# Side-chain swaps in an antibody Fv against a cupin protein

The target is a cupin domain-containing protein from Paenibacillus taichungensis.

Target sequence: MKLFVNSVKYVDFHWHKEVEIVYVLQGSIIMYLDQKQYTLHEDDVIVVNSMSVHKIERTNQDNVLLTLQFGPELLNTNAFIFCNSALNNDGDKLRLTSIKQNLAQMVWEINKKTKGYRSYTIGRLQTL

Starting Fv, with heavy (HC) and light (LC) chains each numbered sequentially: VH: QVQLQESGAEVMKPGASVKISCKATGYTFTSFDMEWVKQRPGHGLEWIGEIDPEDGDTYYNEKFKGKATFTADTSSNTAYMQLSSLTSEDSAVYYCARFTLFDFYWGQGTTLTVSS VL: DIELTQSPATLSVTPGDSVSLSCRASQSIQLVLHWYQQKSHESPRLLIKYAKILNSGIPSRFSGSGSGTDFTLSINSVETEDFGMYFCQQAYSYPWTFGGGTKLEIK

A model of the two together, with the target as the first chain:
């Protein structure tokens, strides 16, 4: 499992075995994923499933991204998740809050590198 | 609002032990680690370690292994740090804190004075 | 352990001056650096997270820059309330570490 906290200018079209979760800490990006374009703003989350072709570009704003990469065996389904921070109802806001809390805990578990962190991380991923 | 309320100032003799408390309100206590930080005048801030209140799992900075012991009481939402075999080097302000990816909360600090 | 070296140790300025504080990491920490202000007898106050994200409620005269090993906290037009200690902290790898601090004082 790998964690990155960085800024992205341009990452050309590519794919990899790892599932990738991208969370926008600040600013915005454009992601091209499976021939669709997604603009992610602050607090947006997207999941790039294993072997999905994707490209990332900056917008006219700088960005700070959190990116988590992990083996596909840790994901219960190939579910697509895109959470827009501009949600208009309480249910969607609660879902975003839950996703952020789960991400915070998953990053903490990975940084800790304690015994059993993979099993704990799997449990959190499956509640997304 | 997240609040971390620490116990009051302590004056202790060398060789004694002390237990500092940190009561958490405004969030689910078992969902996040509690951090402990030491600050001596002229020596800056030092991270002591952390406890997971859910299962009591701890991680200590090697510098503080054998000096600090963390516990948590989920019935009172209170984390504890015990400092043993006190010396003058333990005289400091001690903070509990909750650091996450998104939010950083600090207790008000507990002043410990170790003097003969 | 990742060492954070802050400079200068003390910075004496007049209100209205603009200043820059340096923090250098002994190895790359990407953007995982936080800046705190601490006034006498108070707990640390988070100013900047992840090198350049202004924390909620912090005045816009504060800004952060840098990545990897070299980081800067800038204060544009220092106000009297800004005097105190400033610390950087890395949360990239355990053990988490702090810089030695920069004291910002009135000239």
């Amino acid at each position: 499992m790998k964690l990155f906290v960085n800024s992205v200018k341009y990452v050309d079209f590519h794919w990899h075995k790892e599932v990738e979760i991208v969370y926008v800490l600040q600013g915005s990006i454009i992601m091209y994923l499976d021939q669709k374009q997604y603009t992610l703003h602050e607090d947006d989350v997207i999941v790039v499933n294993s072997m999905s072709v994707h490209k990332i570009e900056r917008t006219n704003q700088d960005n700070v991204l959190l990116t988590l990469q992990f083996g596909p065996e840790l994901l219960n389904t190939n579910a697509f998740i895109f959470c827009n921070s501009a949600l208009n109802n309480d249910g969607d806001k609660l879902r975003l809050t839950s996703i952020k809390q789960n991400l915070a805990q998953m990053v903490w578990e990975i940084n800790k590198k304690t015994k059993g962190y993979r099993s704990y991380t799997i449990g959190r991923l499956q509640t997304l | 609002q997240v609040q971390l309320q620490e116990s009051g100032a302590e004056v202790m003799k060398p060789g004694a032990s002390v237990k500092i408390s940190c009561k958490a309100t405004g969030y689910t206590f078992t969902s996040f680690d509690m951090e402990w930080v030491k600050q001596r005048p002229g020596h800056g801030l030092e991270w002591i370690g952390e406890i997971d209140p859910e299962d009591g799992d701890t991680y200590y900075n090697e510098k503080f292994k054998g000096k600090a012991t963390f516990t948590a009481d989920t019935s009172s939402n209170t984390a504890y740090m015990q400092l043993s075999s006190l010396t003058s080097e333990d005289s400091a302000v001690y903070y509990c804190a909750r650091f996450t990816l998104f939010d950083f909360y600090w207790g008000q600090g507990t002043t410990l004075t170790v003097s003969s | 352990d990742i060492e954070l070296t802050q400079s200068p140790a003390t910075l004496s300025v007049t209100p209205g001056d603009s200043v820059s504080l340096s923090c250098r990491a002994s190895q790359s920490i990407q953007l995982v650096l936080h800046w705190y202000q601490q006034k006498s007898h108070e707990s640390p106050r988070l100013l900047i997270k992840y090198a350049k994200i202004l924390n909620s409620g912090i005045p816009s005269r504060f800004s952060g820059s840098g990545s990897g090993t070299d980081f800067t906290l800038s204060i544009n037009s220092v106000e009297t309330e800004d005097f105190g200690m400033y610390f950087c902290q890395q949360a990239y790898s355990y053990p988490w570490t702090f810089g030695g601090g920069t004291k910002l004082e009135i000239k």

All structures and binding effects here are inferred by computation rather than observed.

## HC T58→A + LC Y94→L

These swaps remove hydroxyl groups from CDR-H2 and CDR-L3. The starting Fv cannot be placed reliably on the target, so its contacts are unknown. The variant is predicted to bind more tightly and becomes the parent, the design on which further swaps are made. LC L94 rests against target K112, while HC A58 makes no lasting contact. Either swap could be responsible.

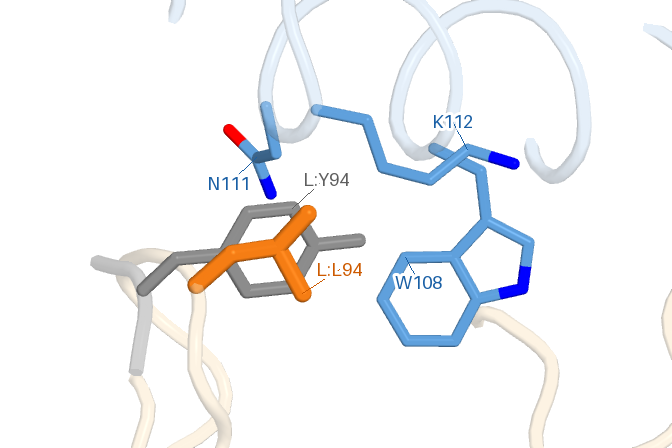
LC Y94→L near target W108, N111 and K112, with the old side chain gray, the new one orange and target residues blue. Dashes in these pictures mark polar contacts in a single prediction; the text follows the consensus of the predictions, so the two can differ.

## LC Y50→L + LC K52→H

In CDR-L2, LC Y50 lies against target L25, and LC K52 hydrogen-bonds to target S7 and touches V64. With leucine and histidine there, the variant is expected to be a much weaker binder. No reliable pose emerges, perhaps because the shorter side chains cannot reach those partners.

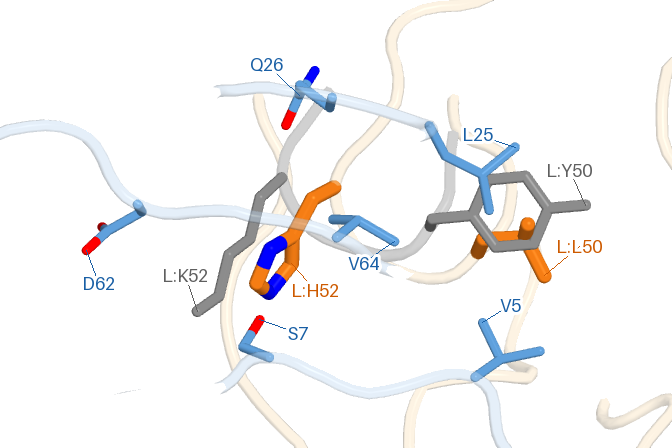
LC Y50→L + LC K52→H near target V5, S7, L25 and V64.

## HC F102→W + LC I53→Y

Both swaps add bulk. HC F102 in CDR-H3 nestles among target Y23, L25, K100 and A104, while LC I53 in CDR-L2 meets target L25, Q26 and V64. The pair is predicted to destabilize the complex greatly. The Fv's placement becomes uncertain, possibly through crowding around target L25.

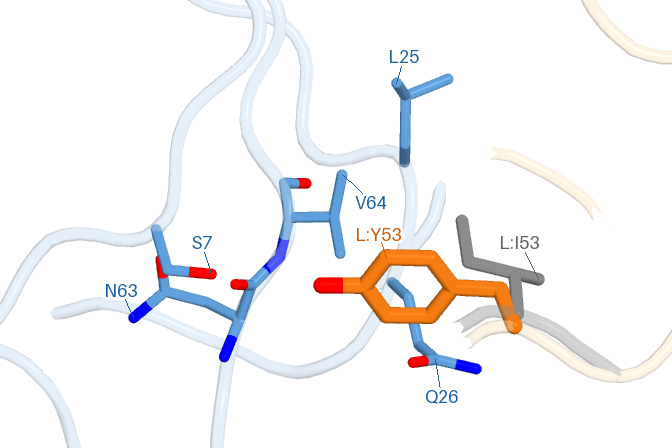
LC I53→Y, overlaid on the parent's pose, near target L25, Q26 and V64.

## HC F32→H + LC K52→H

Histidine replaces both HC F32 in CDR-H1, which grazes target Q105, and LC K52, the partner of target S7 and V64. This variant is predicted to bind far more weakly. It has no dependable pose, and losing the lysine's hydrogen bond is one possible cause.

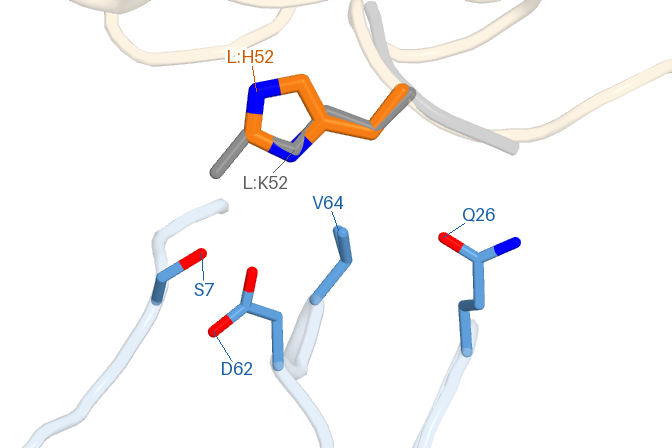
LC K52→H near target S7, Q26, D62 and V64.

## HC F102→L + LC Q30→N

HC F102 gives up the ring lying between target Y23, L25, K100 and A104. LC Q30 in CDR-L1, which touches target F4 and hydrogen-bonds to the V5 backbone, is shortened. A much weaker binder is expected. No clear pose remains: leucine may underfill the site, or asparagine may fall short of the backbone.

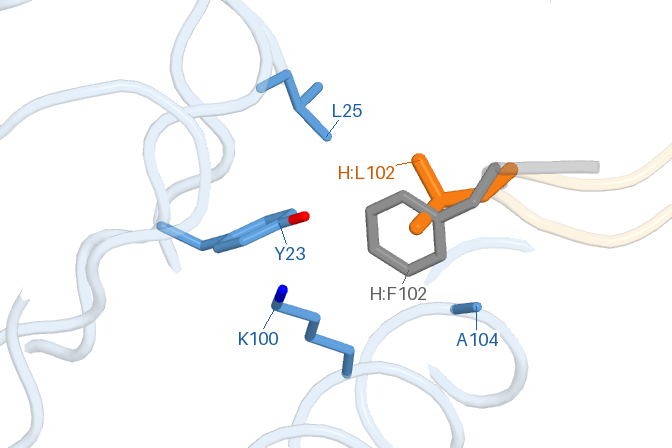
HC F102→L among target Y23, L25, K100 and A104.

## HC L101→V + LC S93→D

HC L101 in CDR-H3, which contacts target L66, A104 and V107, shrinks, while LC S93 in CDR-L3, with no stable partner, turns acidic. The swaps are predicted to stabilize the complex and are kept.

HC V101 retains target L66 and A104, and LC D93 stays unengaged. The Fv shifts: HC S31 hydrogen-bonds to target Q105, HC F32 and T100 reach target A104, and LC L94 leaves target K112. Closer seating on this helix may explain the gain.

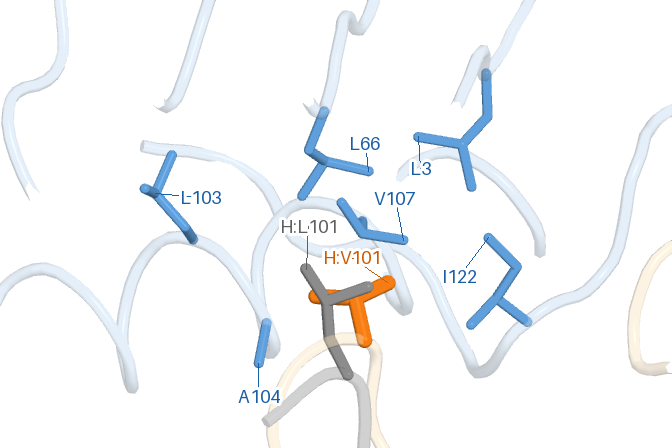
HC L101→V near target L66, A104 and V107.

## HC E54→G + LC Y92→L

HC E54 in CDR-H2 only brushes target W108, and LC Y92 in CDR-L3 has no persistent contact. With glycine and leucine, the variant is expected to be a stronger binder and becomes the parent. HC G54 holds no contact, LC L92 grazes target L3, and the HC S31 backbone gains a hydrogen bond to target Q105. The benefit may therefore be indirect.

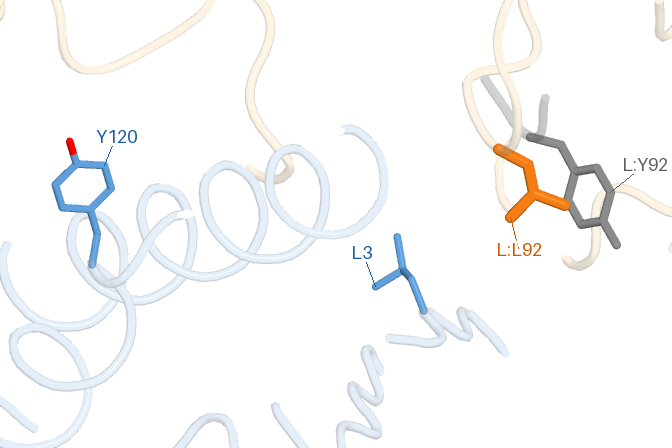
LC Y92→L near target L3 and Y120.

## HC T100→Y + LC K52→Q

HC T100 in CDR-H3 sits against target A104 and gains a ring. LC K52, still engaging target S7 and V64, loses its charge. Binding is predicted to be far weaker. HC Y100 keeps its partner, but LC Q52 disengages, and a shifted pose separates HC F32 from target A104, Q105 and W108. The tyrosine may be displacing CDR-H1.

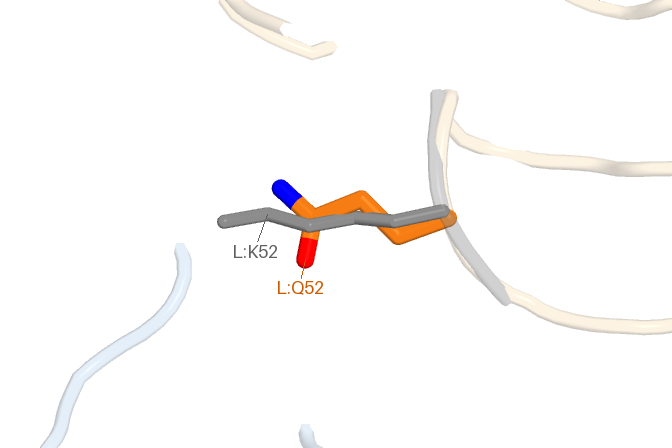
LC K52→Q, with the parent overlaid on the variant's pose and no target residue close enough to draw.

## HC D33→T + LC I53→F

HC D33 in CDR-H1 touches and hydrogen-bonds to target W108, while LC I53 covers target L25, Q26 and V64. Threonine and phenylalanine here are predicted to destabilize the complex severely.

HC T33 loses the hydrogen bond, and LC F53 trades target L25 for D62 and N63. As the Fv moves, HC E50 bonds to target W108, apparently too little to offset HC F32 leaving target Q105 and W108.

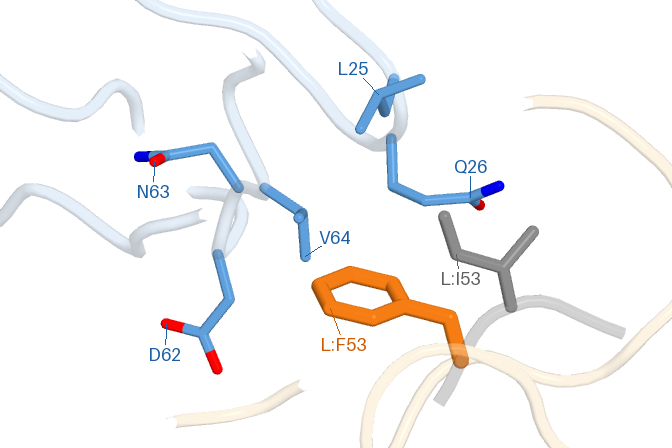
LC I53→F near target L25, Q26, D62, N63 and V64.

## HC F102→V + LC L31→G

Both swaps remove nonpolar surface. HC F102 now also reaches target L103. LC L31 in CDR-L1 contacts target V5, N6 and V64 and pairs backbone to backbone with V5. The variant is expected to be a far weaker binder. It cannot be positioned with confidence, plausibly because packing is lost and glycine loosens the paired backbone.

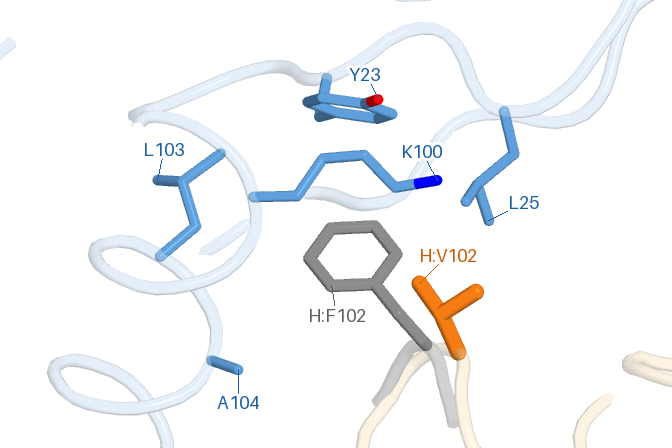
HC F102→V, overlaid on the parent's pose, among target Y23, L25, K100, L103 and A104.

## HC F102→Q + LC K52→Y

A polar amide replaces HC F102 in its largely nonpolar site, and tyrosine replaces LC K52 beside target S7 and V64. The variant is predicted to bind much more weakly.

In an altered pose, HC Q102 hydrogen-bonds to target D43 and the L25 backbone but leaves K100, L103 and A104. LC Y52 finds no steady partner, and HC D33 approaches the like-charged target E109. The new hydrogen bonds seem unable to repay the lost packing.

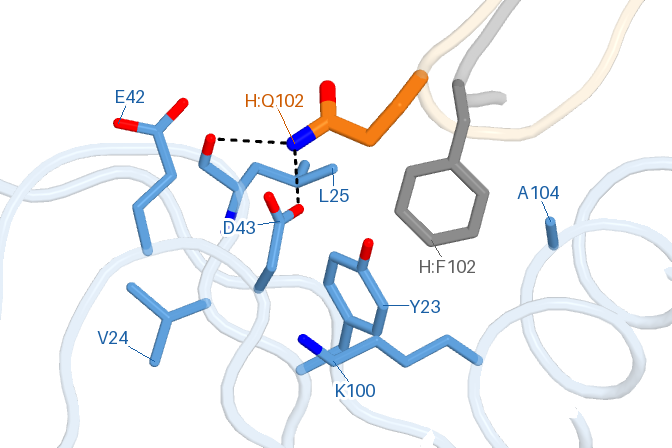
HC F102→Q near target Y23, L25, D43, K100 and A104.

## HC V101→L + LC N55→Q

HC V101, now touching target L66, A104 and V107, reverts to leucine. LC N55 in CDR-L2, without a regular contact, lengthens. The pair is predicted to stabilize the complex and is carried forward. HC L101 meets target L66 and V107, LC Q55 remains free, and HC T100 loses target A104. These contacts do not explain the gain.

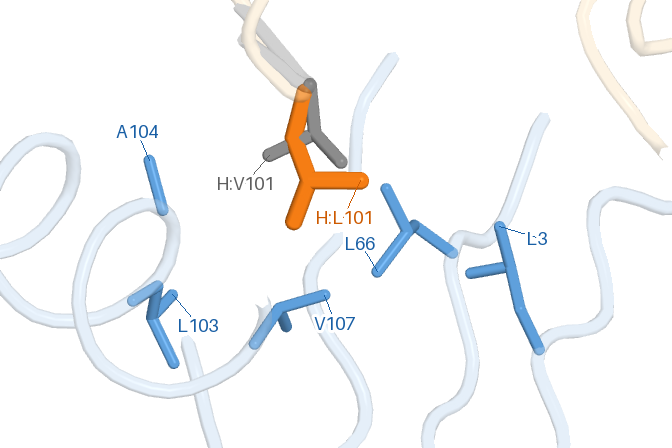
HC V101→L near target L66, A104 and V107.

## HC F32→I + LC I53→H

HC F32 spreads across target A104, Q105 and W108, and LC I53 across target L25, Q26 and V64. With isoleucine and histidine, a much weaker binder is expected. The pose becomes uncertain. A branched side chain may substitute poorly for the flat ring, and histidine may be too polar for its neighbors.

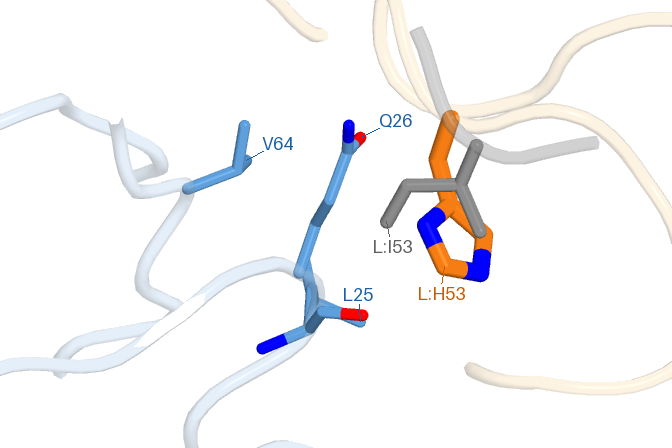
LC I53→H near target L25, Q26 and V64.

## HC F32→Y + HC L101→F

HC F32, against target A104, Q105 and W108, gains a hydroxyl. HC L101, against target L66 and V107, becomes aromatic. The swaps are predicted to destabilize the complex markedly.

HC F101 adds target L103 and A104, but the pose changes: HC Y32 only skims target Q101 and Q105, and HC D52 loses its salt bridge to target K112. Extra bulk may pry neighboring contacts apart.

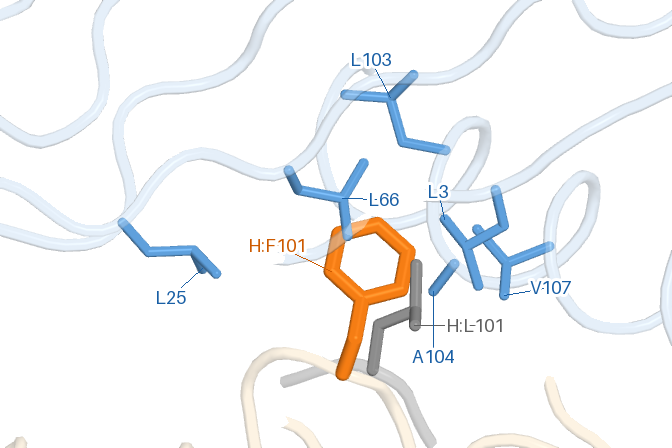
HC L101→F near target L66, L103, A104 and V107.

## HC D33→E + LC L31→Y

Both residues grow. HC D33 hydrogen-bonds to target W108 and now forms a salt bridge with K112, while LC L31 lies along target V5, N6 and V64. The variant is predicted to bind far more weakly.

With the Fv displaced, HC E33 touches target W108 without either polar interaction, and LC Y31 loses target N6 and the V5 backbone bond. Glutamate preserves the charge, but probably not the geometry.

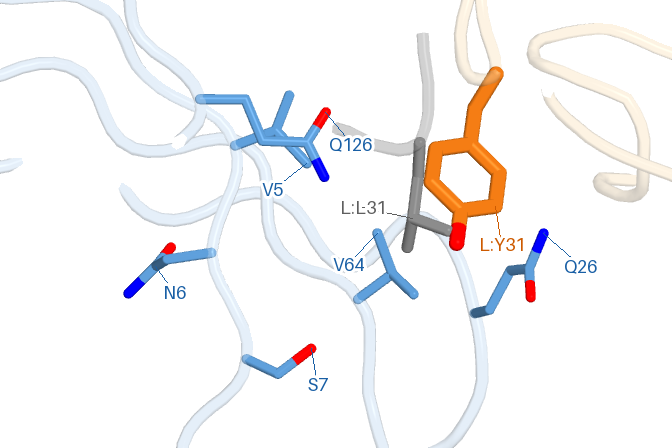
LC L31→Y near target V5, N6 and V64.

## HC D52→F + LC Y50→R

HC D52 in CDR-H2 leans on target W108 and pairs with the charge of K112. LC Y50 covers target V5 and L25. With phenylalanine and arginine, the variant is expected to be a much weaker binder. No trustworthy pose results. Removing a salt bridge and placing a charge on nonpolar surface could each contribute.

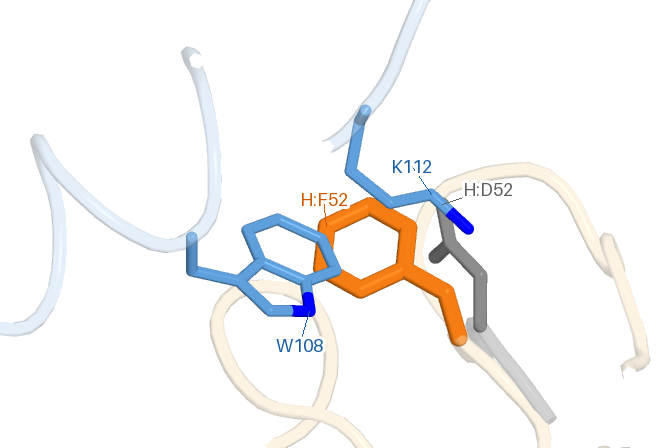
HC D52→F, overlaid on the parent's pose, beside target W108 and K112.

## The resulting design

The best design is the parent formed by HC V101→L + LC N55→Q: VH: QVQLQESGAEVMKPGASVKISCKATGYTFTSFDMEWVKQRPGHGLEWIGEIDPGDGDAYYNEKFKGKATFTADTSSNTAYMQLSSLTSEDSAVYYCARFTLFDFYWGQGTTLTVSS VL: DIELTQSPATLSVTPGDSVSLSCRASQSIQLVLHWYQQKSHESPRLLIKYAKILQSGIPSRFSGSGSGTDFTLSINSVETEDFGMYFCQQALDLPWTFGGGTKLEIK

It differs from the start by HC E54→G + HC T58→A + LC N55→Q + LC Y92→L + LC S93→D + LC Y94→L. It is predicted to bind far more tightly than the start, with moderate confidence in its interface.

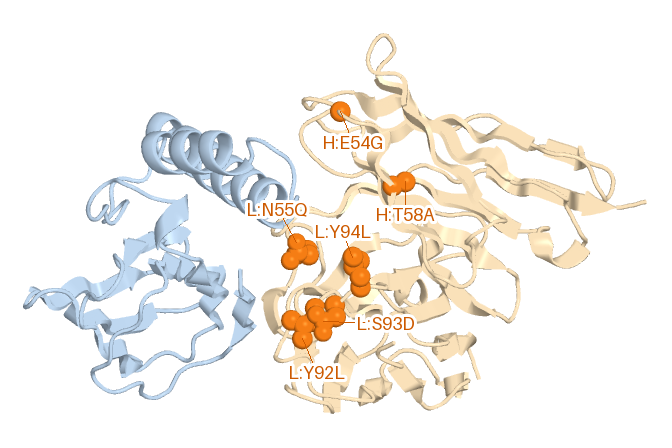
The final complex, with the target pale blue, the binder pale orange and side chains that differ from the start as orange spheres.

## What this target wants

The predictions favor a closely fitted nonpolar center: phenylalanine at HC 102, between target Y23 and L25 and the helix bearing A104, and leucine or valine at HC 101 against target L66 and V107. Along that helix, they favor HC S31 bonding to target Q105, a plain aromatic ring at HC 32, and short acids at HC 33 and 52 for target W108 and K112.

On the strands, they favor LC Q30 and L31 bonding to the target V5 backbone, with aromatic LC Y50 and aliphatic LC I53 covering target L25. LC K52 is not among the final contacts, yet every variant replacing it is predicted to bind much more weakly.

Because the swaps come in pairs, each preference is an inference. Overall, the predictions favor adjusting peripheral positions in CDR-H2 and CDR-L3, while avoiding larger rings at fitted sites, polar groups on nonpolar patches and any resizing of HC F102.